# Nanobody substitutions against a Nitrososphaerota peptidase

Target, a peptidase from Nitrososphaerota: MIRRLILSSKHIDELKRFTIDSLPQESCALLLGDINGDDIVVSRIISTKNADKSKTTFSIEPNELFEVYKDAENSGLDIVGIFHSHPAPAKPSTIDIKYMKINPIPWLILSTTNNELIVFLYDNIIRQLELVIN

Starting nanobody, numbered sequentially along the chain: EVQLVESGGGTVQPGGSLRLSCEVSGTDIWEHVYGWDRQAPGKQRELVATISILGVIKYADSVKGRFAISRDKDKNTVYLEMNNLKPEDTAVYYCDVKQVDDDDDDFKRSWGQGTQVTVSS

A model of the two together, with the target as the first chain:
């Protein structure tokens, strides 16, 4: 059972900088790394463009997603999570929950209103994981 | 309009291998969730494998370690590699797609025509 998402402080700084640079738009990134027991260990962050400008960070352009997969494969890594920002509390939206159910990997959410950073996983229910910053 | 065409079925002896193909038209396969279901005579249709948009893969316990689902962007095709086949794997295999629609809370689900796999001694 996955319990923890592990990132470095450098990764967190990257995500926060990307989020600020994207304002007022919501930001989205893919987390590349490995699963080690109950832990997901992030090694790289790939910022992405939101292909569907309407409502969700999950709607990544297919060619962009394919290039990330090729990059991950060449690096010996997997796509192990998704990051996005909210102009709201750090909770999955109704639309986020829809996509979390079909992509049951960690969803790291940064609130741009209160700076909360919380990670969730769908595993028959939505549960919060421990976020570990090294 | 998304269309799915399965192929690659056939008859093999126990322990044999087959690769099923699902050619997809009308969409890029990296936009939707794909899977394989199967239905044996007199049985309910059961999930065999799925692959999500982000590449999260699930298998039925009965096929784990023997079957592998994959996607090929150049051919716009979903595959099911089936190894170490057993008589229990005899079924019609269906490719399916769940189409994601931001304006609707439900996914649209479609199936292909199916391809027969028969494992007999």
């Amino acid at each position: 059972m996955i319990r923890r998402l592990i990132l470095s402080s450098k990764h967190i700084d990257e995500l926060k900088r990307f989020t600020i640079d994207s304002l007022p738009q919501e930001s989205c990134a893919l987390l590349l790394g490995d699963i080690n027991g109950d832990d997901i260990v992030v090694s790289r962050i790939i910022s992405t463009k939101n292909a569907d400008k309407s409502k969700t960070t999950f709607s990544i352009e297919p060619n962009e997603l394919f290039e990330v997969y090729k990059d991950a494969e060449n690096s010996g890594l997997d796509i192990v999570g998704i990051f996005h920002s909210h102009p709201a509390p750090a909770k999955p939206s109704t639309i986020d929950i829809k996509y979390m159910k079909i992509n049951p990997i960690p969803w790291l959410i940064l609130s741009t209103t209160n700076n909360e950073l919380i990670v969730f996983l769908y595993d028959n229910i939505i549960r919060q994981l421990e976020l570990v910053i090294n | 309009e998304v269309q799915l065409v399965e192929s690659g079925g056939g008859t093999v002896q126990p322990g044999g291998s087959l690769r099923l193909s699902c050619e997809v038209s009308g969409t890029d396969i990296w936009e939707h969730v794909y899977g394989w279901d199967r239905q044996a005579p007199g049985k309910q249709r059961e999930l065999v494998a799925t692959i999500s948009i982000l590449g999260v893969i699930k298998y039925a316990d009965s096929v784990k370690g023997r079957f592998a689902i994959s996607r090929d962007k150049d051919k716009n095709t979903v595959y099911l590699e089936m190894n170490n086949l057993k008589p229990e794997d005899t079924a019609v295999y269906y490719c399916d797609v769940k189409q994601v629609d931001d304006d609707d809370d439900d996914f649209k689900r479609s199936w292909g025509q199916g391809t027969q796999v028969t494992v007999s001694s």

All structures, and all gains, losses and ties in binding, were computed rather than measured.

## 1. S52R + L54F + Q99E

In the binder's CDR2, Ser52 hydrogen-bonded to target Asn103, while Leu54 lay against target Phe58, Leu65, Asn103 and Ile105. CDR3 Gln99 had no lasting contact. The mutant was predicted to bind more tightly and became the template.

Arg52 hydrogen-bonded to the target's Ile102 backbone and rested on Ile102 and Pro104. Phe54 reached target Leu30, Ile79 and Ile82, and neighbouring binder Ile53 gained a backbone hydrogen bond to target Asn103. Glu99 stayed unengaged. Fuller occupation of a hydrophobic pocket plausibly helped, though no substitution was tested alone.

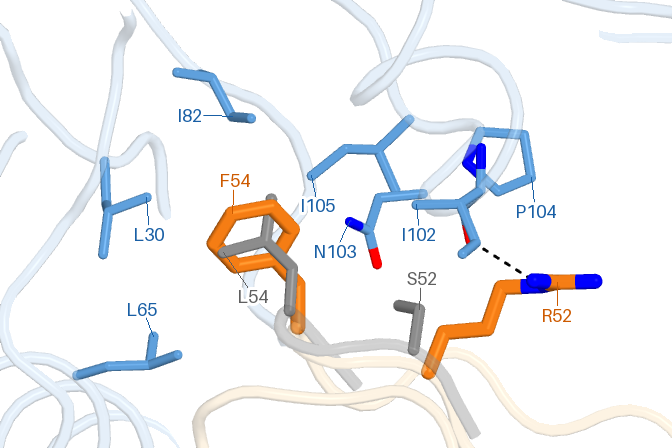
L54F and S52R near target Leu30, Leu65, Ile82 and Ile102, with old side chains gray, new ones orange and target residues blue. Each close-up shows one of several predicted models, with close polar atoms joined by dashes; the discussion ignores those that don't recur across predictions.

## 2. D28P + F54V + D105N

CDR1 Asp28 rested on target Pro62, Phe54 occupied the pocket, and CDR3 Asp105 grazed target Lys98. The combination was predicted to be strongly deleterious. No reliable binding mode emerged. Valine may have underfilled the pocket, or proline may have constrained CDR1.

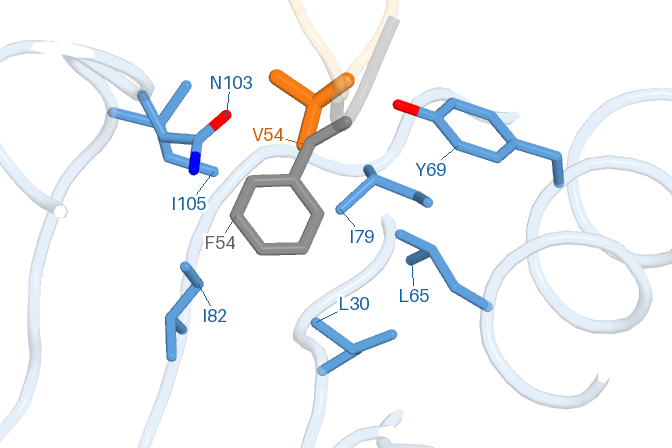
F54V among target Leu30, Leu65, Ile79 and Ile82.

## 3. D28Q + R52D + F54Y

These substitutions replaced the binder residues touching target Pro62, Ile102 and the pocket, respectively. Much weaker binding was predicted, and the nanobody could not be placed with confidence. Aspartate lacks arginine's reach, and tyrosine would bring a hydroxyl among hydrophobic side chains, so either could have contributed.

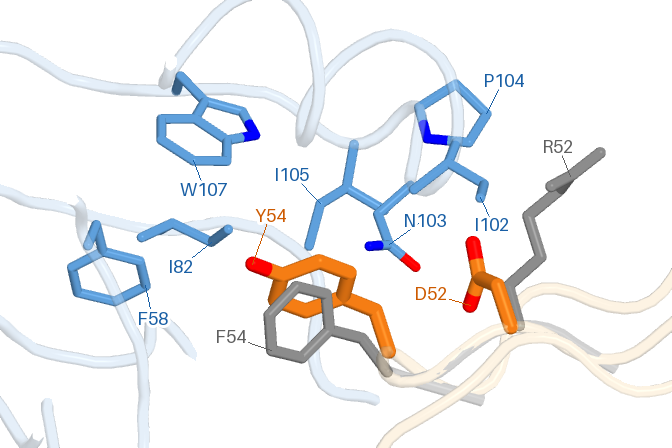
F54Y and R52D, superposed on the template, near target Phe58, Ile82, Ile102 and Asn103.

## 4. F54I + V100W + D101N

Besides pocket residue Phe54, this mutant changed CDR3 Val100, which lay on target Tyr99 and Ile102, and Asp101, which brushed target Lys98. It was predicted to destabilize the complex.

Ile54 missed target Leu30 and Ile82, Trp100 packed only against target Lys98, and Asn101 had no persistent partner. Binder Asp102 gained a salt bridge to target Lys98, apparently too little to offset the lost hydrophobic packing.

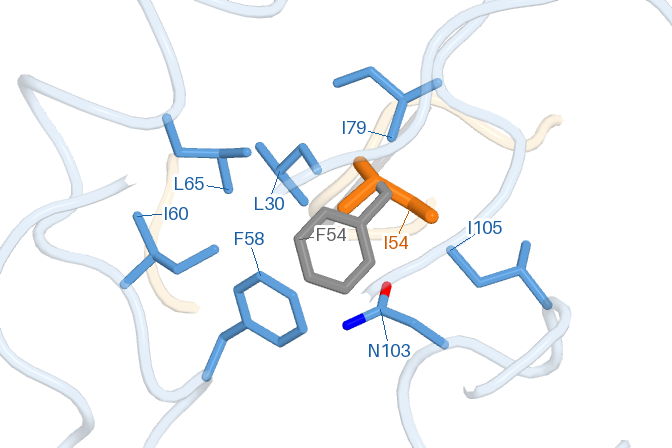
F54I among target Leu30, Phe58, Leu65 and Ile79.

## 5. F107Y

CDR3 Phe107 sat against target Ile102. The substitution was predicted to be beneficial and was carried into the template.

Tyr107 kept that contact, while adjacent binder Asp106 formed a salt bridge with target Lys101. The added hydroxyl had no evident partner, so the benefit may have come indirectly, through the loop's position.

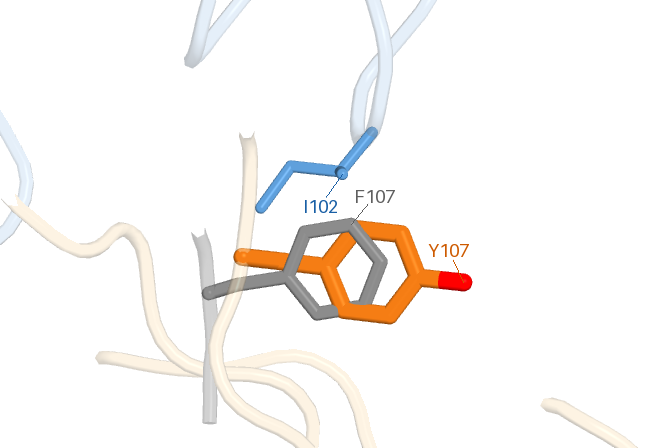
F107Y beside target Ile102.

## 6. K98L + D102E + Y107P

In CDR3, Lys98 only skimmed target Ile102, Asp102 skimmed the target's own Lys98, and Tyr107 lay on target Ile102. Together the substitutions were predicted to stabilize the complex, and all three entered the template.

Leu98 and Pro107 both packed against target Ile102. Glu102 formed a salt bridge with target Lys55, packed against Lys55 and Ile95, and made a backbone hydrogen bond with target Lys98. Glutamate's extra reach and leucine's nonpolar surface probably outweighed the loss of binder Asp106's salt bridge, but their shares were not separated.

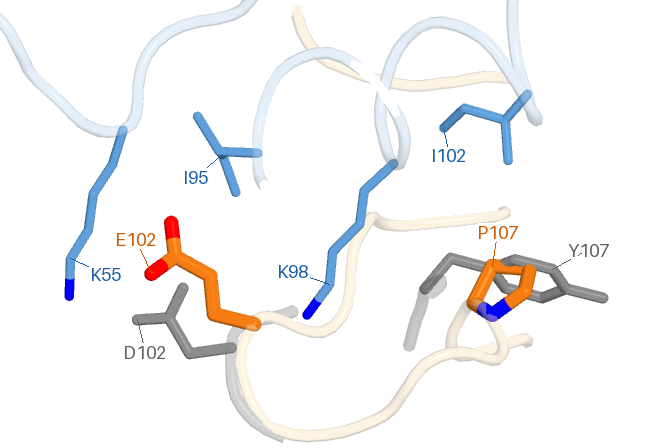
D102E and Y107P with target Lys55, Ile95, Lys98 and Ile102.

## 7. G55Y

CDR2 Gly55 made only glancing contact with target Tyr69. This mutant was predicted to bind far more weakly.

Tyr55 reached target Ile35, Ile79 and Ile105, yet binder Glu102 stopped packing against target Lys55. Glycine may have allowed a backbone turn or close approach that a bulky ring could not.

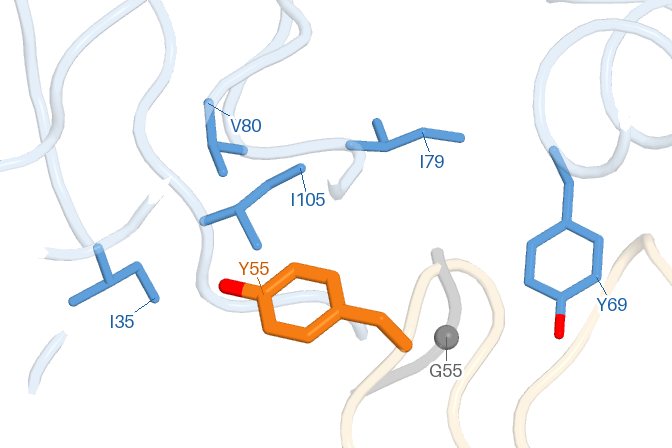
G55Y near target Ile35, Tyr69, Ile79 and Ile105.

## 8. W30F + D106G + P107Y

CDR1 Trp30 covered Leu65, Phe66 and Tyr69 on a target helix. In CDR3, Asp106 had no steady partner and Pro107 touched target Ile102. The predicted effect was deleterious.

Phe30 kept the helix contacts and added target Pro62, Gly106 grazed target Lys98, and Tyr107 hydrogen-bonded to that lysine's backbone. However, binder Glu102 lost its packing on target Lys55 and its hydrogen bond with target Lys98, suggesting a less favorable CDR3 arrangement.

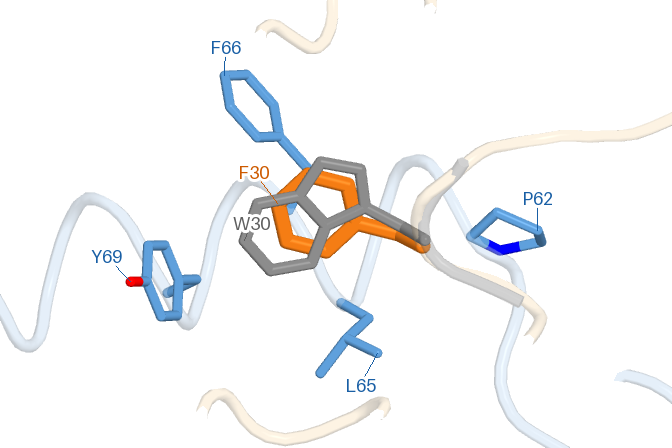
W30F against target Pro62, Leu65, Phe66 and Tyr69.

## 9. W30F + V56T + P107Y

Binder Trp30 on the helix and Pro107 on target Ile102 were changed again, now with CDR2 Val56, which brushed target Ile105. Binding was predicted to be weaker.

Phe30 and Thr56 kept their predecessors' partners, and Tyr107 again bonded to the target's Lys98 backbone. Binder Glu102 lost its own bond to that residue, and Phe54 lost target Ile82. Tyrosine, previously beneficial at 107, may have suited the revised CDR3 less well, although W30F accompanied it both times.

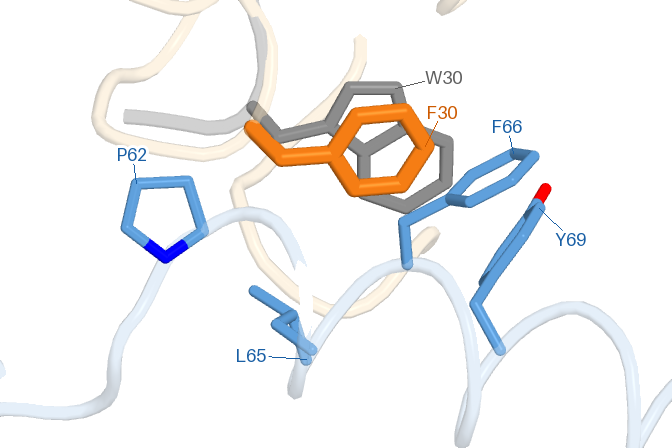
W30F beside target Leu65, Phe66 and Tyr69.

## 10. W30I

Here the binder tryptophan spanning target Leu65, Phe66 and Tyr69 was replaced alone. The substitution was predicted to destabilize the complex severely.

Ile30 touched only target Pro62 and Leu65, abandoning both aromatic partners. Binder Phe54 also lost target Ile82, and Glu102 its packing on target Lys55. Hydrophobicity alone seemed insufficient where a broad ring had covered the helix.

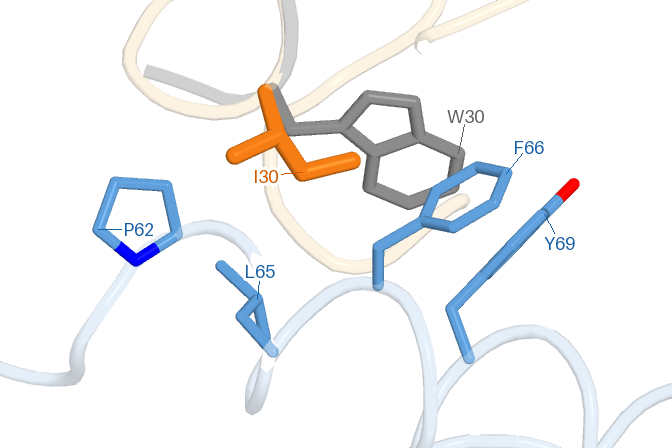
W30I against target Pro62, Leu65, Phe66 and Tyr69.

## 11. W30F + I57K + D106G

Binder Trp30 lay on the helix, whereas CDR2 Ile57 and CDR3 Asp106 had no stable contacts. The set was predicted to be highly deleterious.

Phe30 retained the helix, Lys57 just reached target Tyr69, and Gly106 remained unengaged. Binder Val100 and Asp101 lost contacts with target Lys98, and Glu102 lost packing on target Lys55. Glycine may have loosened CDR3, but no single cause was isolated.

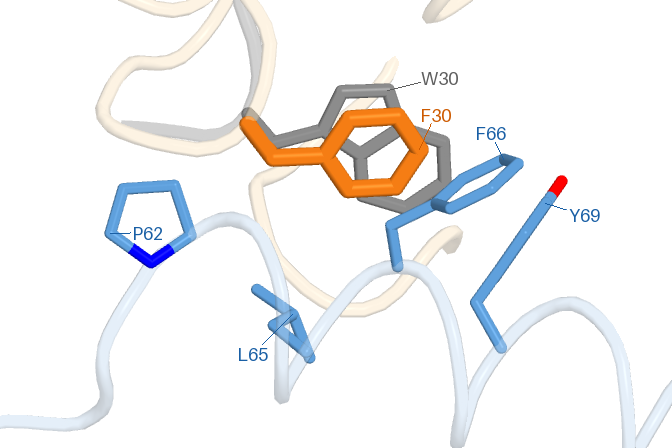
W30F with target Pro62, Leu65, Phe66 and Tyr69.

## 12. E31I

CDR1 Glu31 leaned on target Pro62. With isoleucine there, the nanobody was predicted to bind much more weakly.

Ile31 still touched the proline, and the only contact lost was binder Glu102's packing on target Lys55. That hardly explained so large an effect.

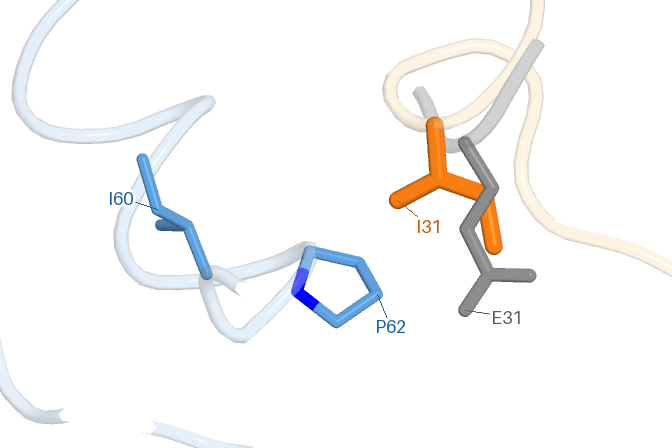
E31I near target Ile60 and Pro62.

## 13. E31M + R52W + V100I

Binder Glu31 touched target Pro62, Arg52 engaged target Ile102, and Val100 lay against target Lys98, Tyr99 and Ile102. A large destabilization was predicted.

All these contacts survived, and Trp52 added target Pro104, so the contacts did not account for the result. As with E31I, position 31 had lost its negative charge, which may have mattered.

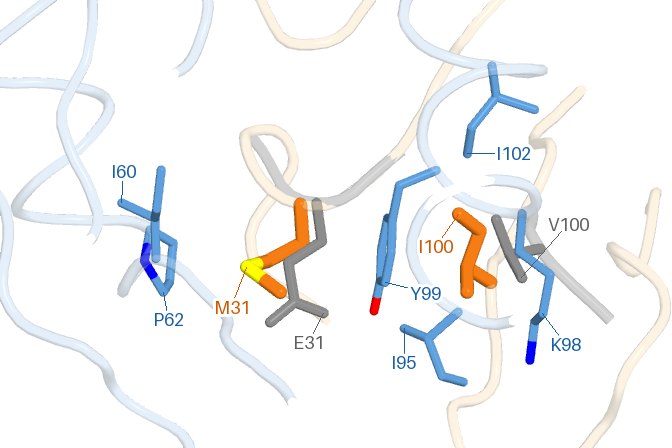
V100I and E31M near target Pro62, Lys98, Tyr99 and Ile102.

## 14. I53F + F54K + V100A

Binder Ile53 packed against target Leu65 and Asn103, Phe54 filled the pocket, and Val100 met target Lys98, Tyr99 and Ile102. The mutant was predicted to bind far more weakly and yielded no dependable complex. Burying lysine's charge would probably be costly, and the other substitutions could have disturbed packing further.

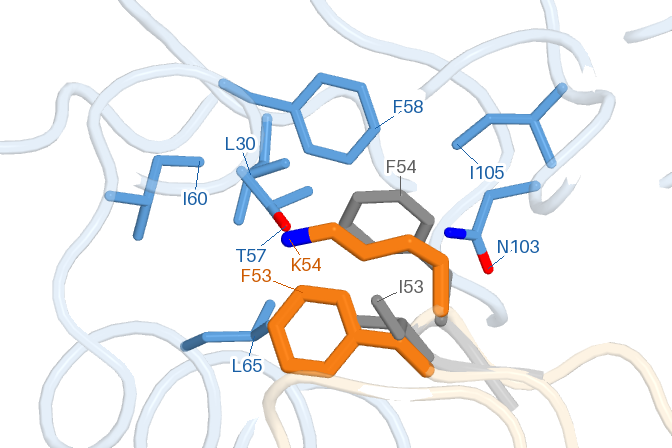
F54K and I53F, superposed on the template, near target Leu30, Phe58, Leu65 and Asn103.

## 15. D28L

Binder Asp28 had one packing partner, target Pro62. Leucine was predicted to be severely deleterious, leaving the binding mode unresolved.

That one contact could not explain the effect. Since the proline and glutamine mutants had also lacked a reliable placement, aspartate may have supported CDR1's shape or supplied a useful charge.

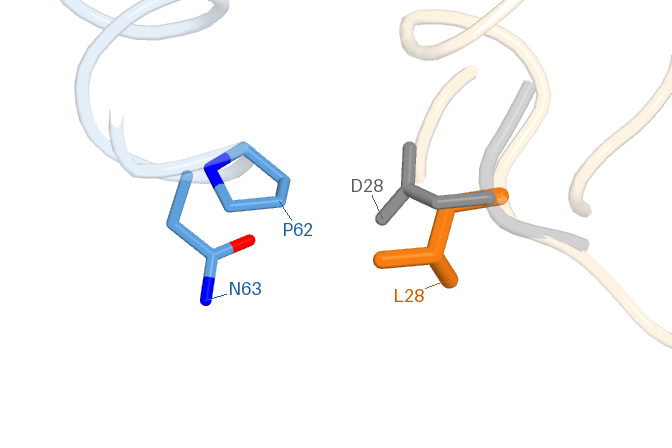
D28L near target Pro62 and Asn63.

## 16. I53V + F54Y + D104M

Binder Ile53 touched target Leu65 and Asn103, Phe54 sat in the pocket, and CDR3 Asp104 grazed target Lys98. These substitutions were predicted to destabilize the complex greatly.

Val53 lost target Leu65, Tyr54 lost target Phe58, and binder Glu102 no longer packed on target Lys55. Met104 gained a backbone hydrogen bond with target Lys98. A shorter side chain at 53 and a hydroxyl at 54 probably fitted the hydrophobic surface poorly.

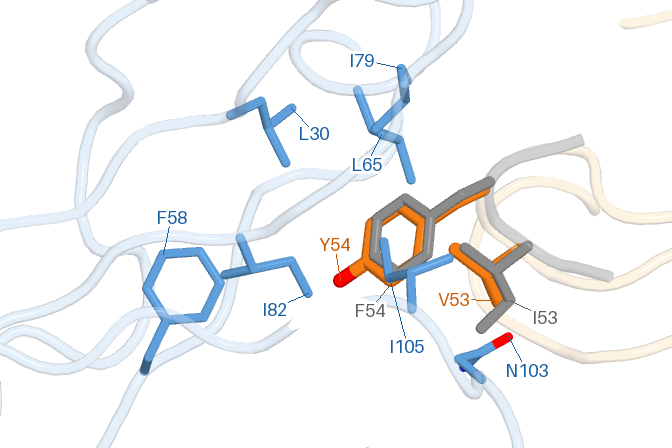
F54Y and I53V among target Phe58, Leu65, Ile82 and Asn103.

## 17. W30S + R52T + F54H

Binder Trp30 covered the helix, Arg52 held target Ile102, and Phe54 occupied the pocket. Far weaker binding was predicted.

The nanobody shifted. Ser30 merely brushed target Ser59, Thr52 moved onto target Asn103, and His54 met target Phe58, Ile82, Tyr99 and Trp107. CDR1 lost its contacts with target Pro62. Smaller polar residues apparently could not hold the original orientation.

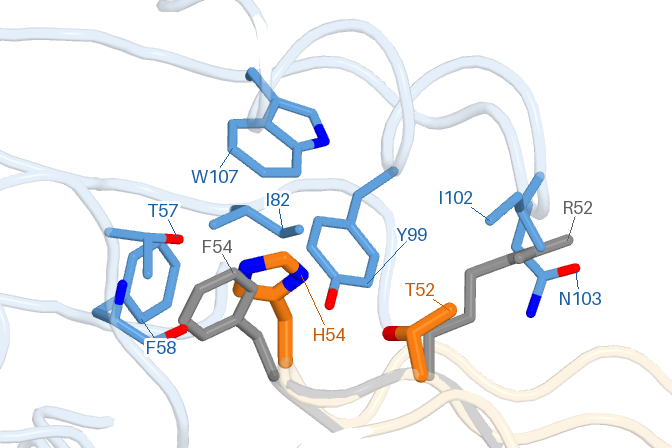
F54H and R52T, with the two designs superposed, near target Phe58, Ile82, Tyr99 and Asn103.

## What the predictions favored

The best design was mutant 6, carrying S52R + L54F + K98L + Q99E + D102E + F107P. Its interface was modelled with confidence, and it was predicted to bind far more tightly than the starting nanobody.

Its sequence: EVQLVESGGGTVQPGGSLRLSCEVSGTDIWEHVYGWDRQAPGKQRELVATIRIFGVIKYADSVKGRFAISRDKDKNTVYLEMNNLKPEDTAVYYCDVLEVDEDDDDPKRSWGQGTQVTVSS

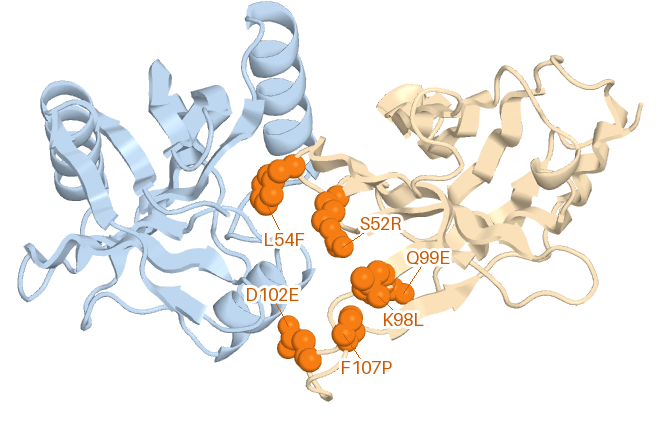
The whole complex, with the target pale blue, the binder pale orange and side chains differing from the start as orange spheres.

The predictions favored two aromatic anchors on the binder: Phe54 in the pocket formed by target Phe58, Leu65, Ile79, Ile82 and Ile105, and Trp30 across target Leu65, Phe66 and Tyr69. Around target Ile102 they favored nonpolar binder residues (Val33, Leu98, Val100 and Pro107), with Arg52 reaching the target backbone. Binder Ile53 supplied packing and a backbone hydrogen bond at target Asn103, and the long, acidic Glu102 paired with target Lys55. Several of these preferences rested on combined substitutions.

The predictions disfavored hydrophobic replacements for binder Asp28 and Glu31, a bulky residue at Gly55, and loss of the ring at 30. Every mutant with a smaller, more polar or charged replacement for Phe54 also fared worse, although each carried other substitutions.